A glutamate on a helix of the target, 7,8-dihydroneopterin aldolase from Hyphomicrobiales, stood out at the site occupied by a 91-residue minibinder: although charged, it was surrounded largely by the binder's leucines and aromatic rings. All structures and effects on binding described here were computed, not measured, and are at best reasonable guesses.

Target sequence: MKGVIDIVGLVLFAKHGVLDEEARIGQRFILDIKLEADVTEAVKHDRLADTVDYGEVVAVTESIFRGKRFYLIEAAAAHVASGILAHFPAVTNVRVTVKKPSAPISAVFDYVATTVERRRDG

Starting binder sequence: GSLERLLLLLIQFLQNYAKYVKEKKKSKSTVKIKYRFTKDGVTVKVYIYDSKGKETGYKEFKQKLPKKDKDKEKLYDFVENIQEYLENRIR

Structure prediction before any mutation:
């Protein structure tokens, strides 16, 4: 049985971006994460140990997202996706969206964003 | 000038930081950040209100504009000081 686990609206503070101001001061980002995993045993036995613990996914995501600075939000999103696959063997697919509400662009918008999707086989 | 554009960007980042702190702490406070350029620099005023609209915090921060682009570290320090106030005062 394939299951989908969503973490929506995860707010993280990080220093991604090309500007010195972004690197020094940082800004708020919003992440959405969609995982696919086999949930057969979790549904059958109703045990936390049989599923992907979304509390651990959040902790790992924060560590990965903040652990290295990237100029591009695409690179940050890909780094998170790869790290999730590496830390959670049961995950077969991960989609990471990184939203940047304070992008330093002379225009009016809610945010700029990117979405990266990674499958375990490539 | 370019320093004024930098200050406006830093104030925008500061407002974004206040939002982040509120979300992290699940605070129901309201934060207002006002600024005014003066002939010598910038004044930033931070107002904090509780969920009933009562003022629970206020602080004024002043910074002289640096004369050279290499001195913009002072602007970064200025913003970081305000971030520290927000972190400590938003509940």
């Amino acid at each position: 049985m394939k299951g989908v686990i969503d973490i929506v609206g995860l707010v993280l503070f990080a220093k991604h971006g090309v500007l010195d101001e972004e690197a020094r001061i940082g800004q708020r980002f919003i992440l959405d994460i969609k995982l696919e995993a086999d949930v057969t045993e979790a549904v059958k036995h109703d045990r936390l140990a049989d599923t992907v613990d979304y509390g651990e996914v959040v902790a790992v995501t924060e560590s990965i997202f903040r652990g290295k600075r990237f100029y591009l939000i695409e690179a940050a999103a890909a780094h998170v996706a790869s790290g999730i696959l590496a830390h959670f063997p049961a995950v077969t697919n991960v989609r990471v969206t990184v939203k940047k509400p304070s992008a330093p662009i002379s225009a009016v918008f809610d945010y700029v964003a990117t979405t990266v999707e990674r499958r375990r086989d490539g | 000038g370019s320093l004024e554009r930098l200050l406006l960007l830093l104030i925008q980042f500061l407002q974004n930081y206040a939002k982040y702190v509120k979300e992290k702490k699940k605070s129901k406070s309201t934060v207002k950040i006002k600024y005014r350029f003066t002939k010598d620099g910038v004044t930033v005023k931070v107002y904090i209100y509780d969920s009933k609209g009562k003022e629970t915090g206020y602080k004024e921060f002043k910074q002289k504009l640096p004369k050279k682009d290499k001195d913009k570290e002072k602007l970064y320090d200025f913003v970081e000081n305000i971030q520290e106030y927000l972190e400590n005062r938003i509940r």

This glutamate, target Glu21, shared its helix with Arg24 and Ile25. Nearby target strands carried Phe13, Gln27 and Arg28, and a loop carried Ser102 and Pro104. Binder helix 1 ran across these regions, while helix 2 met the target helix. Each mutant was made from the best design so far and compared with it.

## Mutant 1: p.Leu6Ser

Binder Leu6, in helix 1, lay against target Glu21. Relative to the starting design, p.Leu6Ser strengthened the predicted association and was carried forward. Ser6 formed a hydrogen bond to Glu21, whose carboxylate probably suited a hydroxyl better than a hydrocarbon. Binder Leu10 also gained contact with target Ile25, although binder Asp77 and Glu80 lost their salt bridges to target Arg24.

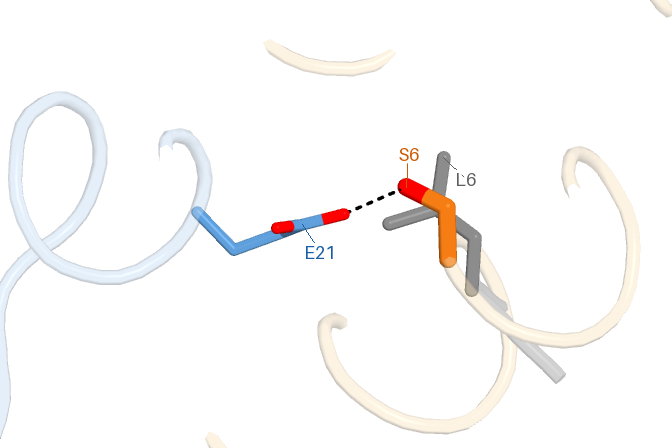
The p.Leu6Ser replacement beside target Glu21, with the old side chain in gray, the new one in orange and the target in blue. Only one of the repeated predictions is pictured each time, with dashes for its possible hydrogen bonds; the discussion ignores those that don't recur across predictions.

## Mutant 2: p.Tyr76Glu

Binder Tyr76, in helix 2, rested on target Glu21, Arg24 and Ile25. In our computational screen, p.Tyr76Glu was predicted to weaken binding severely and was discarded. The binder could no longer be placed reliably, so no new contacts could be assigned. Losing a broad ring and bringing a negative charge near Glu21 were both plausible causes.

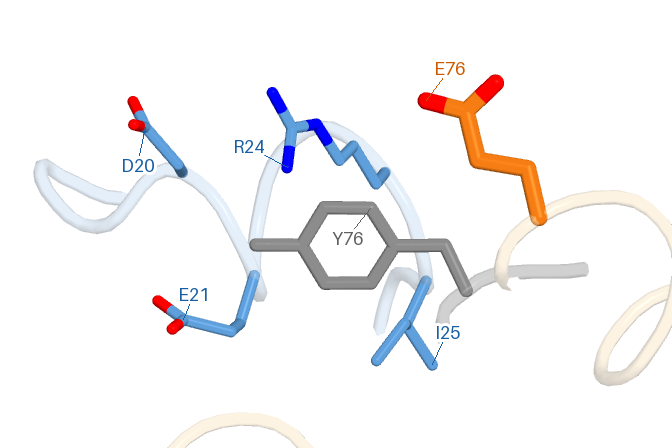
The p.Tyr76Glu replacement with target Asp20, Glu21, Arg24 and Ile25.

## Mutant 3: p.Leu9Ile/p.Phe13Leu

In binder helix 1, Leu9 touched target Glu21 and Pro104, and binder Phe13 touched target Glu21, Glu22 and Ile25. With p.Leu9Ile/p.Phe13Leu, the modelled binder appeared to bind far more tightly, and both replacements were kept. Ile9 met target Leu19 and Glu21, while Leu13 met target Glu21, Ile25 and Gln27. Binder Asn16 gained contact with target Gln27 and Arg28, including a hydrogen bond to the Arg28 backbone, whereas binder Tyr76 lost contact with Ile25. The reshaped nonpolar face may have seated helix 1 better, but neither replacement was tested alone.

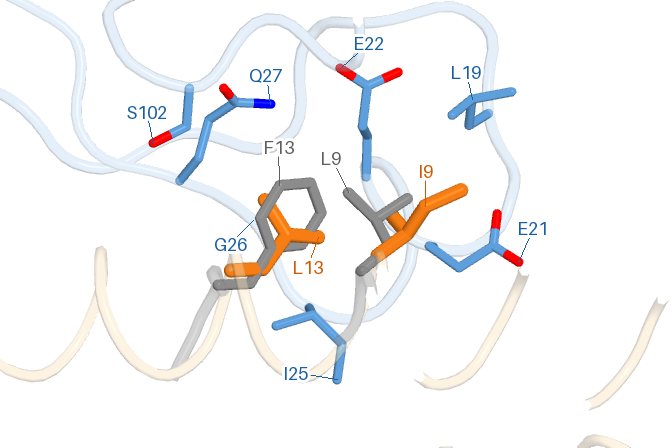
The p.Leu9Ile/p.Phe13Leu replacements with target Leu19, Glu21, Glu22, Ile25 and Gln27.

## Mutant 4: p.Glu80Met

Binder Glu80, in helix 2, lay against target Ile25 and was again paired with target Arg24. Relative to the best design so far, p.Glu80Met did not appreciably alter the computed association and was not kept. Met80 retained the Ile25 contact, but the salt bridges to Arg24 from this position and from binder Asp77 were absent, suggesting that they added little.

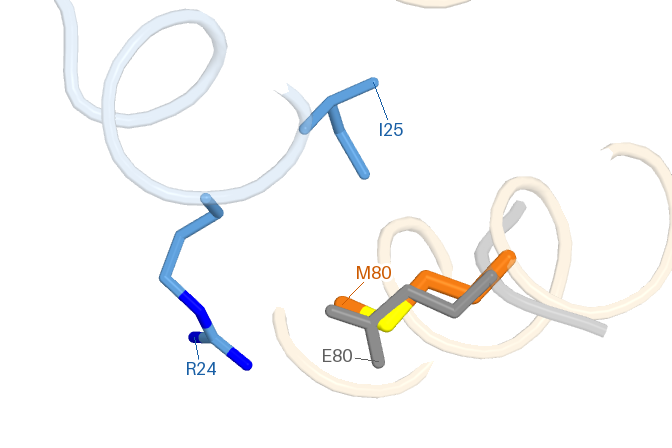
The p.Glu80Met replacement with target Arg24 and Ile25.

## Mutant 5: p.Leu13His

Binder Leu13 sat among target Glu21, Ile25 and Gln27. The p.Leu13His replacement was predicted to weaken binding greatly, so leucine stayed. No dependable bound arrangement emerged. Because phenylalanine and leucine had both supported a complex, the polarity of histidine was a likelier problem than its ring alone.

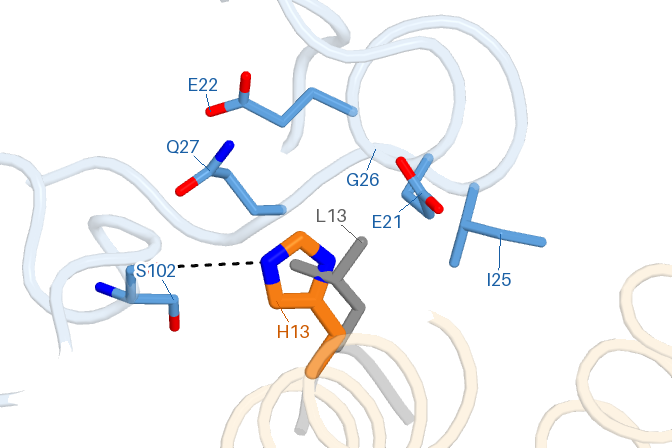
The p.Leu13His replacement with target Glu21, Glu22, Ile25 and Gln27.

## Mutant 6: p.Gln12Thr

Binder Gln12, in helix 1, leaned on Ser102 in the target loop. With p.Gln12Thr, the binder was expected to bind about as tightly, and the replacement was set aside. The shorter threonine only grazed Ser102, implying that close packing there was dispensable.

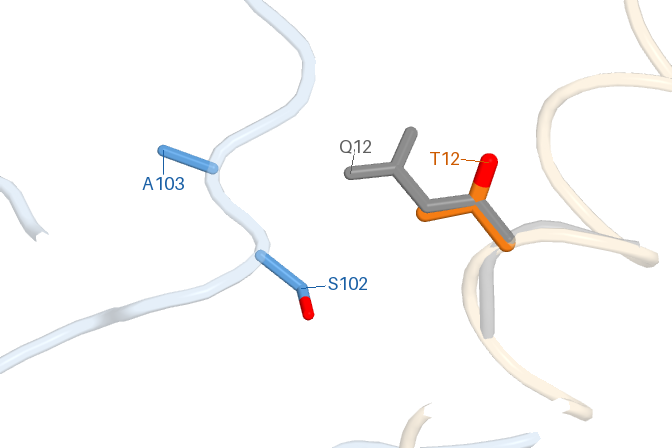
The p.Gln12Thr replacement with target Ser102 and Ala103.

## Mutant 7: p.Asn16Ser

Binder Asn16, in helix 1, touched target Gln27, Arg28 and Ser102, with hydrogen bonds to Ser102 and the Arg28 backbone. Relative to the best design so far, p.Asn16Ser strengthened the modelled association and was carried forward. Ser16 kept the Gln27 contact and the backbone hydrogen bond but let go of Ser102, and binder Leu13 gained contact with target Glu22. A smaller polar side chain may have let the helix settle while preserving its link to the target strand.

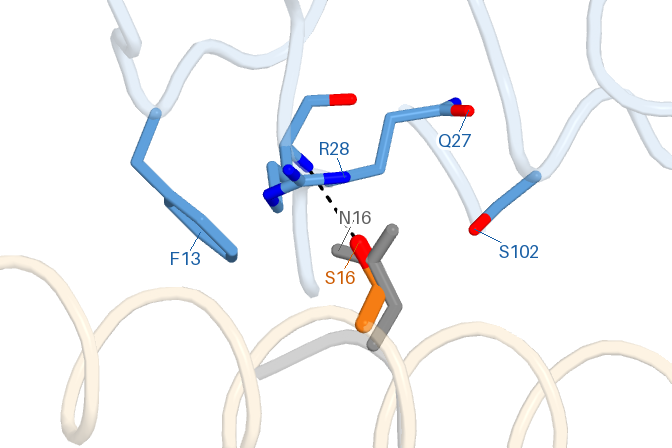
The p.Asn16Ser replacement with target Phe13, Gln27, Arg28 and Ser102.

## Mutant 8: p.Tyr20Asn/p.Glu73Asp

Binder Tyr20, in helix 1, covered target Val11, Leu12, Phe13 and Arg28, while binder Glu73, in helix 2, formed a salt bridge with target Arg24. In our screen, p.Tyr20Asn/p.Glu73Asp was predicted to weaken binding sharply and was discarded. Asp73 preserved the salt bridge, but Asn20 reached only Phe13 and Arg28. Packing was also lost between binder Glu23 and target Arg28, and between binder Glu80 and target Ile25. Removing the ring from the nonpolar strand patch seemed the likelier cause, although the replacements were not separated.

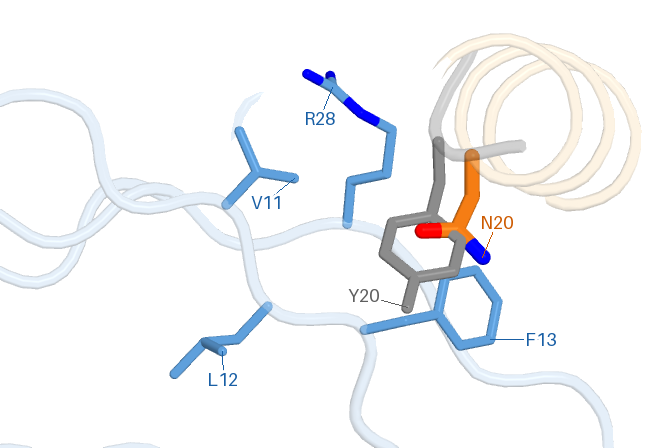
The p.Tyr20Asn replacement with target Val11, Leu12, Phe13 and Arg28.

## Mutant 9: p.Gln12Ile/p.Asp77Lys

Binder Gln12 now both touched target Ser102 and hydrogen-bonded to its backbone, and binder Asp77, in helix 2, paired with target Arg24. With p.Gln12Ile/p.Asp77Lys, the modelled binder appeared to bind about as tightly, and neither replacement was kept. Ile12 touched Ser102 without the hydrogen bond, and Lys77 scarcely reached Arg24. Unless opposing effects cancelled, neither polar interaction mattered much.

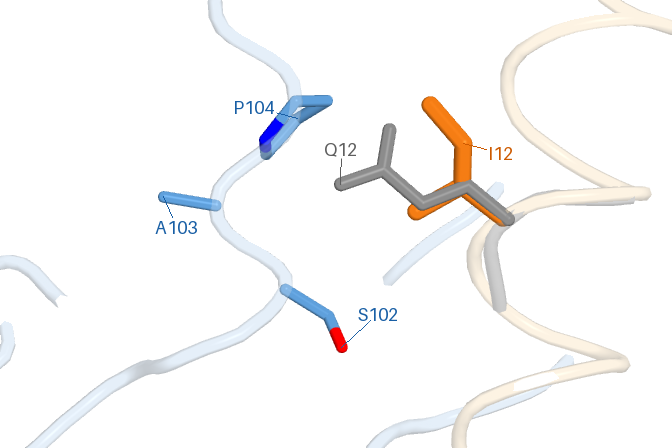
The p.Gln12Ile replacement with target Ser102, Ala103 and Pro104.

## Mutant 10: p.Gln15Arg

Binder Gln15, in helix 1, had no persistent contact with the target. The p.Gln15Arg replacement did not noticeably alter the predicted association and was not adopted. Arginine found no lasting partner either, which probably explained the result.

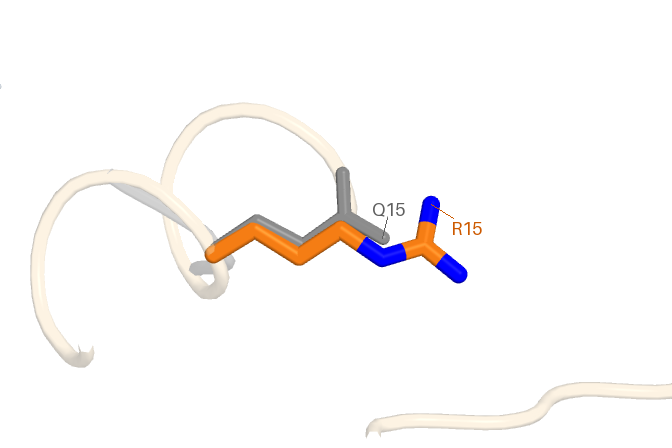
The p.Gln15Arg replacement, with no target residue near enough to be drawn.

## Mutant 11: p.Glu80Gln

Binder Glu80 bridged to target Arg24 and rested on Ile25. In our screen, p.Glu80Gln was predicted to leave binding essentially unchanged, and glutamate was retained. Gln80 stayed against Ile25, while both it and binder Asp77 lacked a salt bridge to Arg24. As with methionine, the charge appeared unnecessary.

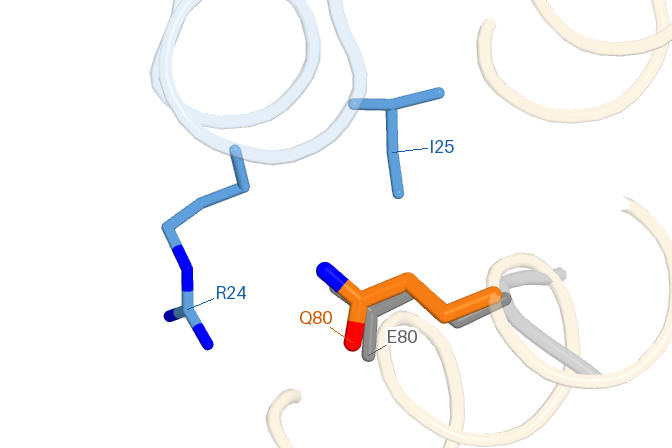
The p.Glu80Gln replacement with target Arg24 and Ile25.

## Mutant 12: p.Lys39Asp

Lys39 lay in a binder loop and did not consistently engage the target. With p.Lys39Asp, the binder was expected to bind about as tightly, and lysine stayed. Asp39 was likewise unengaged, so the reversed charge was presumably too remote to matter.

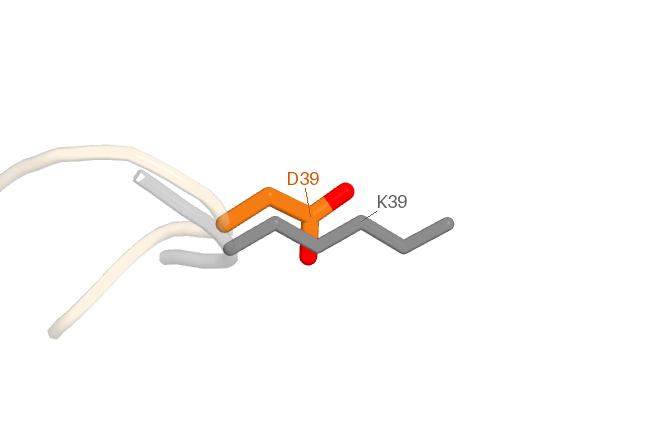
The p.Lys39Asp replacement, with no target residue within drawing range.

## Mutant 13: p.Thr38Asn/p.Glu80Gln

Binder Thr38, in a loop, had no regular target partner, whereas binder Glu80 met target Arg24 and Ile25. Relative to the best design so far, p.Thr38Asn/p.Glu80Gln left the computed association much the same and was not kept. Asn38 remained off the interface. Gln80 touched Ile25 and here hydrogen-bonded to the Arg24 backbone, while the salt bridges from binder positions 77 and 80 disappeared. The new hydrogen bond brought no evident net benefit.

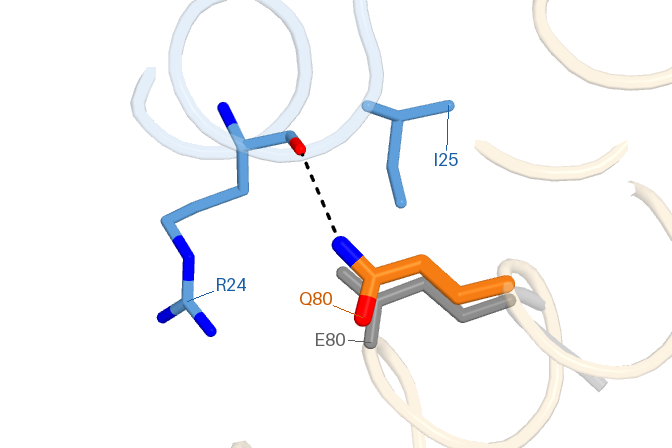
The p.Glu80Gln replacement beside target Arg24 and Ile25.

## Mutant 14: p.Gln12Arg

Binder Gln12 contacted target Ser102 and hydrogen-bonded to its backbone. The p.Gln12Arg replacement was predicted to leave binding about the same and was set aside. Arg12 kept these interactions and added a hydrogen bond to the backbone of target Ala103, while binder Ser16 gained one to Ser102. Such bonds may only have repaid the cost of displacing water and ordering a flexible side chain.

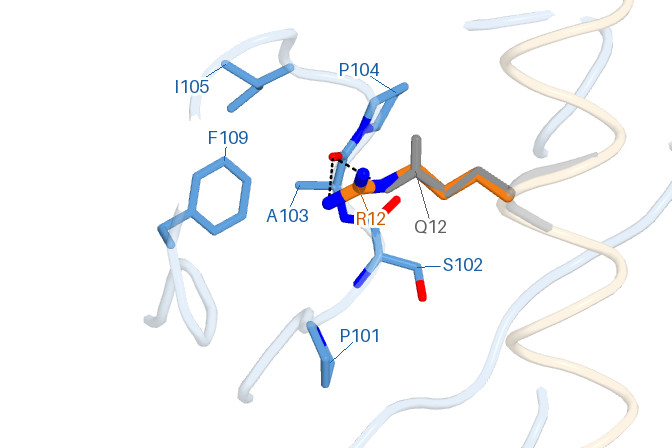
The p.Gln12Arg replacement with target Pro101 through Ile105 and Phe109.

## Mutant 15: p.Arg5Asp

Binder Arg5, early in helix 1, only brushed target Pro104. With p.Arg5Asp, the modelled binder appeared to bind about as tightly, and arginine was retained. Asp5 made no lasting target contact, suggesting that the original one had been marginal.

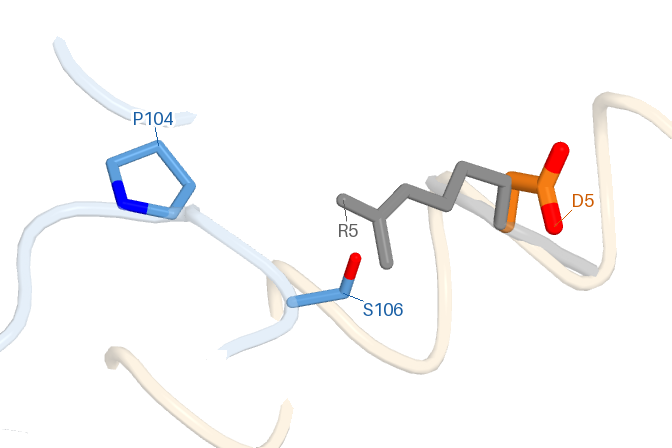
The p.Arg5Asp replacement with target Pro104 and Ser106.

## Mutant 16: p.Arg5Phe

Binder Arg5, with its glancing approach to target Pro104, was next exchanged for an aromatic residue. Relative to the best design so far, p.Arg5Phe did not appreciably alter the predicted association and was not adopted. Although aromatic rings can stack on proline, Phe5 found no stable contact, consistent with a position at the edge of the interface.

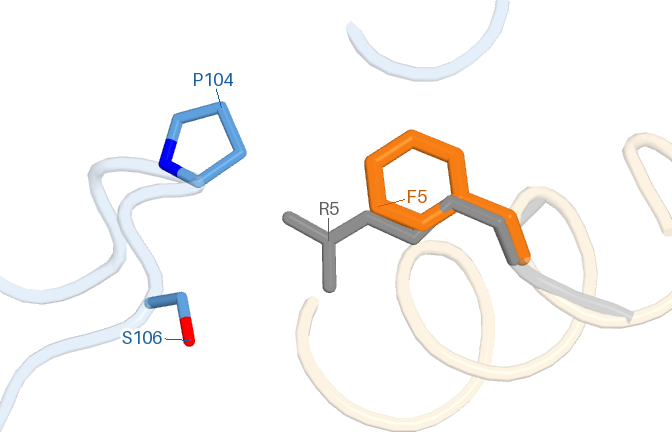
The p.Arg5Phe replacement with target Pro104 and Ser106.

## Mutant 17: p.Leu10Asn

Binder Leu10, in helix 1, lay against target Glu21 and Ile25. In our screen, p.Leu10Asn was predicted to weaken binding and was discarded. Asn10 hardly reached either residue. Salt bridges from binder Lys72 to target Glu21 and from binder Asp77 to target Arg24 were lost, as was packing of binder Gln12 on target Ser102. Binder Ser16 gained a hydrogen bond to Ser102 and binder Tyr76 regained contact with Ile25, but these apparently did not offset the loss of leucine's nonpolar cover.

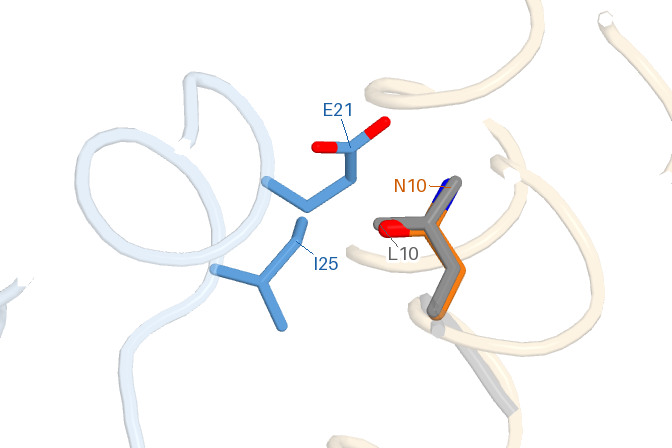
The p.Leu10Asn replacement with target Glu21 and Ile25.

## Mutant 18: p.Tyr17Phe/p.Glu80Gln

Binder Tyr17, in helix 1, rested on target Phe13, and binder Glu80 met target Arg24 and Ile25. With p.Tyr17Phe/p.Glu80Gln, the binder was expected to bind about as tightly, and neither replacement was kept. Phe17 still touched target Phe13 and Gln80 still touched Ile25, while binder positions 77 and 80 again lost their salt bridges. Since p.Glu80Gln alone had been neutral, the tyrosine hydroxyl was probably dispensable.

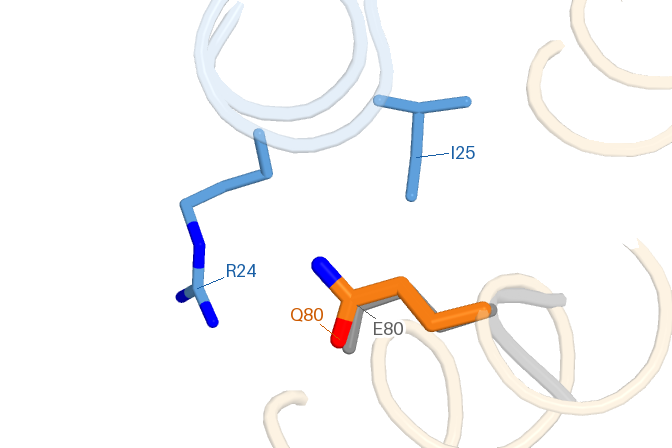
The p.Glu80Gln replacement alongside target Arg24 and Ile25.

## The final design

The best design overall was mutant 7, which carried p.Leu6Ser/p.Leu9Ile/p.Phe13Leu/p.Asn16Ser. It was predicted to bind far better than the starting design, and its interface was modelled with confidence.

Final binder sequence: GSLERSLLILIQLLQSYAKYVKEKKKSKSTVKIKYRFTKDGVTVKVYIYDSKGKETGYKEFKQKLPKKDKDKEKLYDFVENIQEYLENRIR

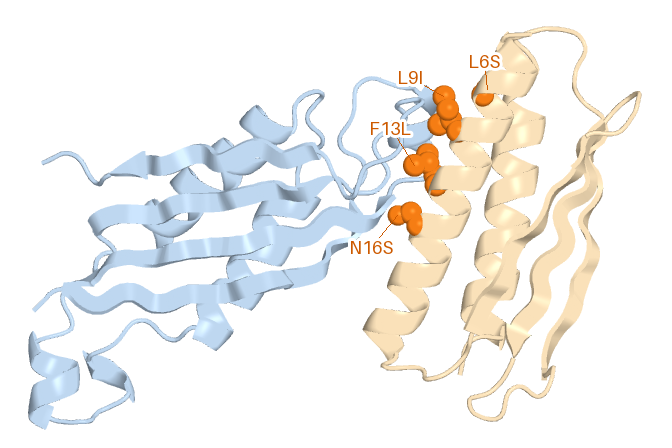
The whole final complex, with the target in pale blue, the binder in pale orange and side chains that differ from the start as orange spheres.

## What the target wanted from a binder

The predictions favored nonpolar cover over target Glu21 and Ile25, together with a polar partner for the carboxylate. On the binder, this meant a hydrogen-bonding serine at position 6, leucine at 10, tyrosine at 76, and the aliphatic pair Ile9 and Leu13, whose benefit was seen only jointly. Along the target strands, they favored a small polar residue at binder position 16 to meet the Arg28 backbone, and probably a large aromatic residue at binder position 20 over target Val11, Leu12 and Phe13. Either tyrosine or phenylalanine served at binder position 17.

Binder positions 5, 12, 15, 38, 39, 77 and 80 tolerated the replacements tried, and extra hydrogen bonds to the target loop brought no predicted gain. Salt bridges to target Arg24 from binder positions 77 and 80 seemed optional, while the acid at 73 was never removed. The changes to avoid were polar or charged residues in place of binder Leu10, Leu13, Tyr76 and probably Tyr20, whose packing appeared to carry the modelled interface.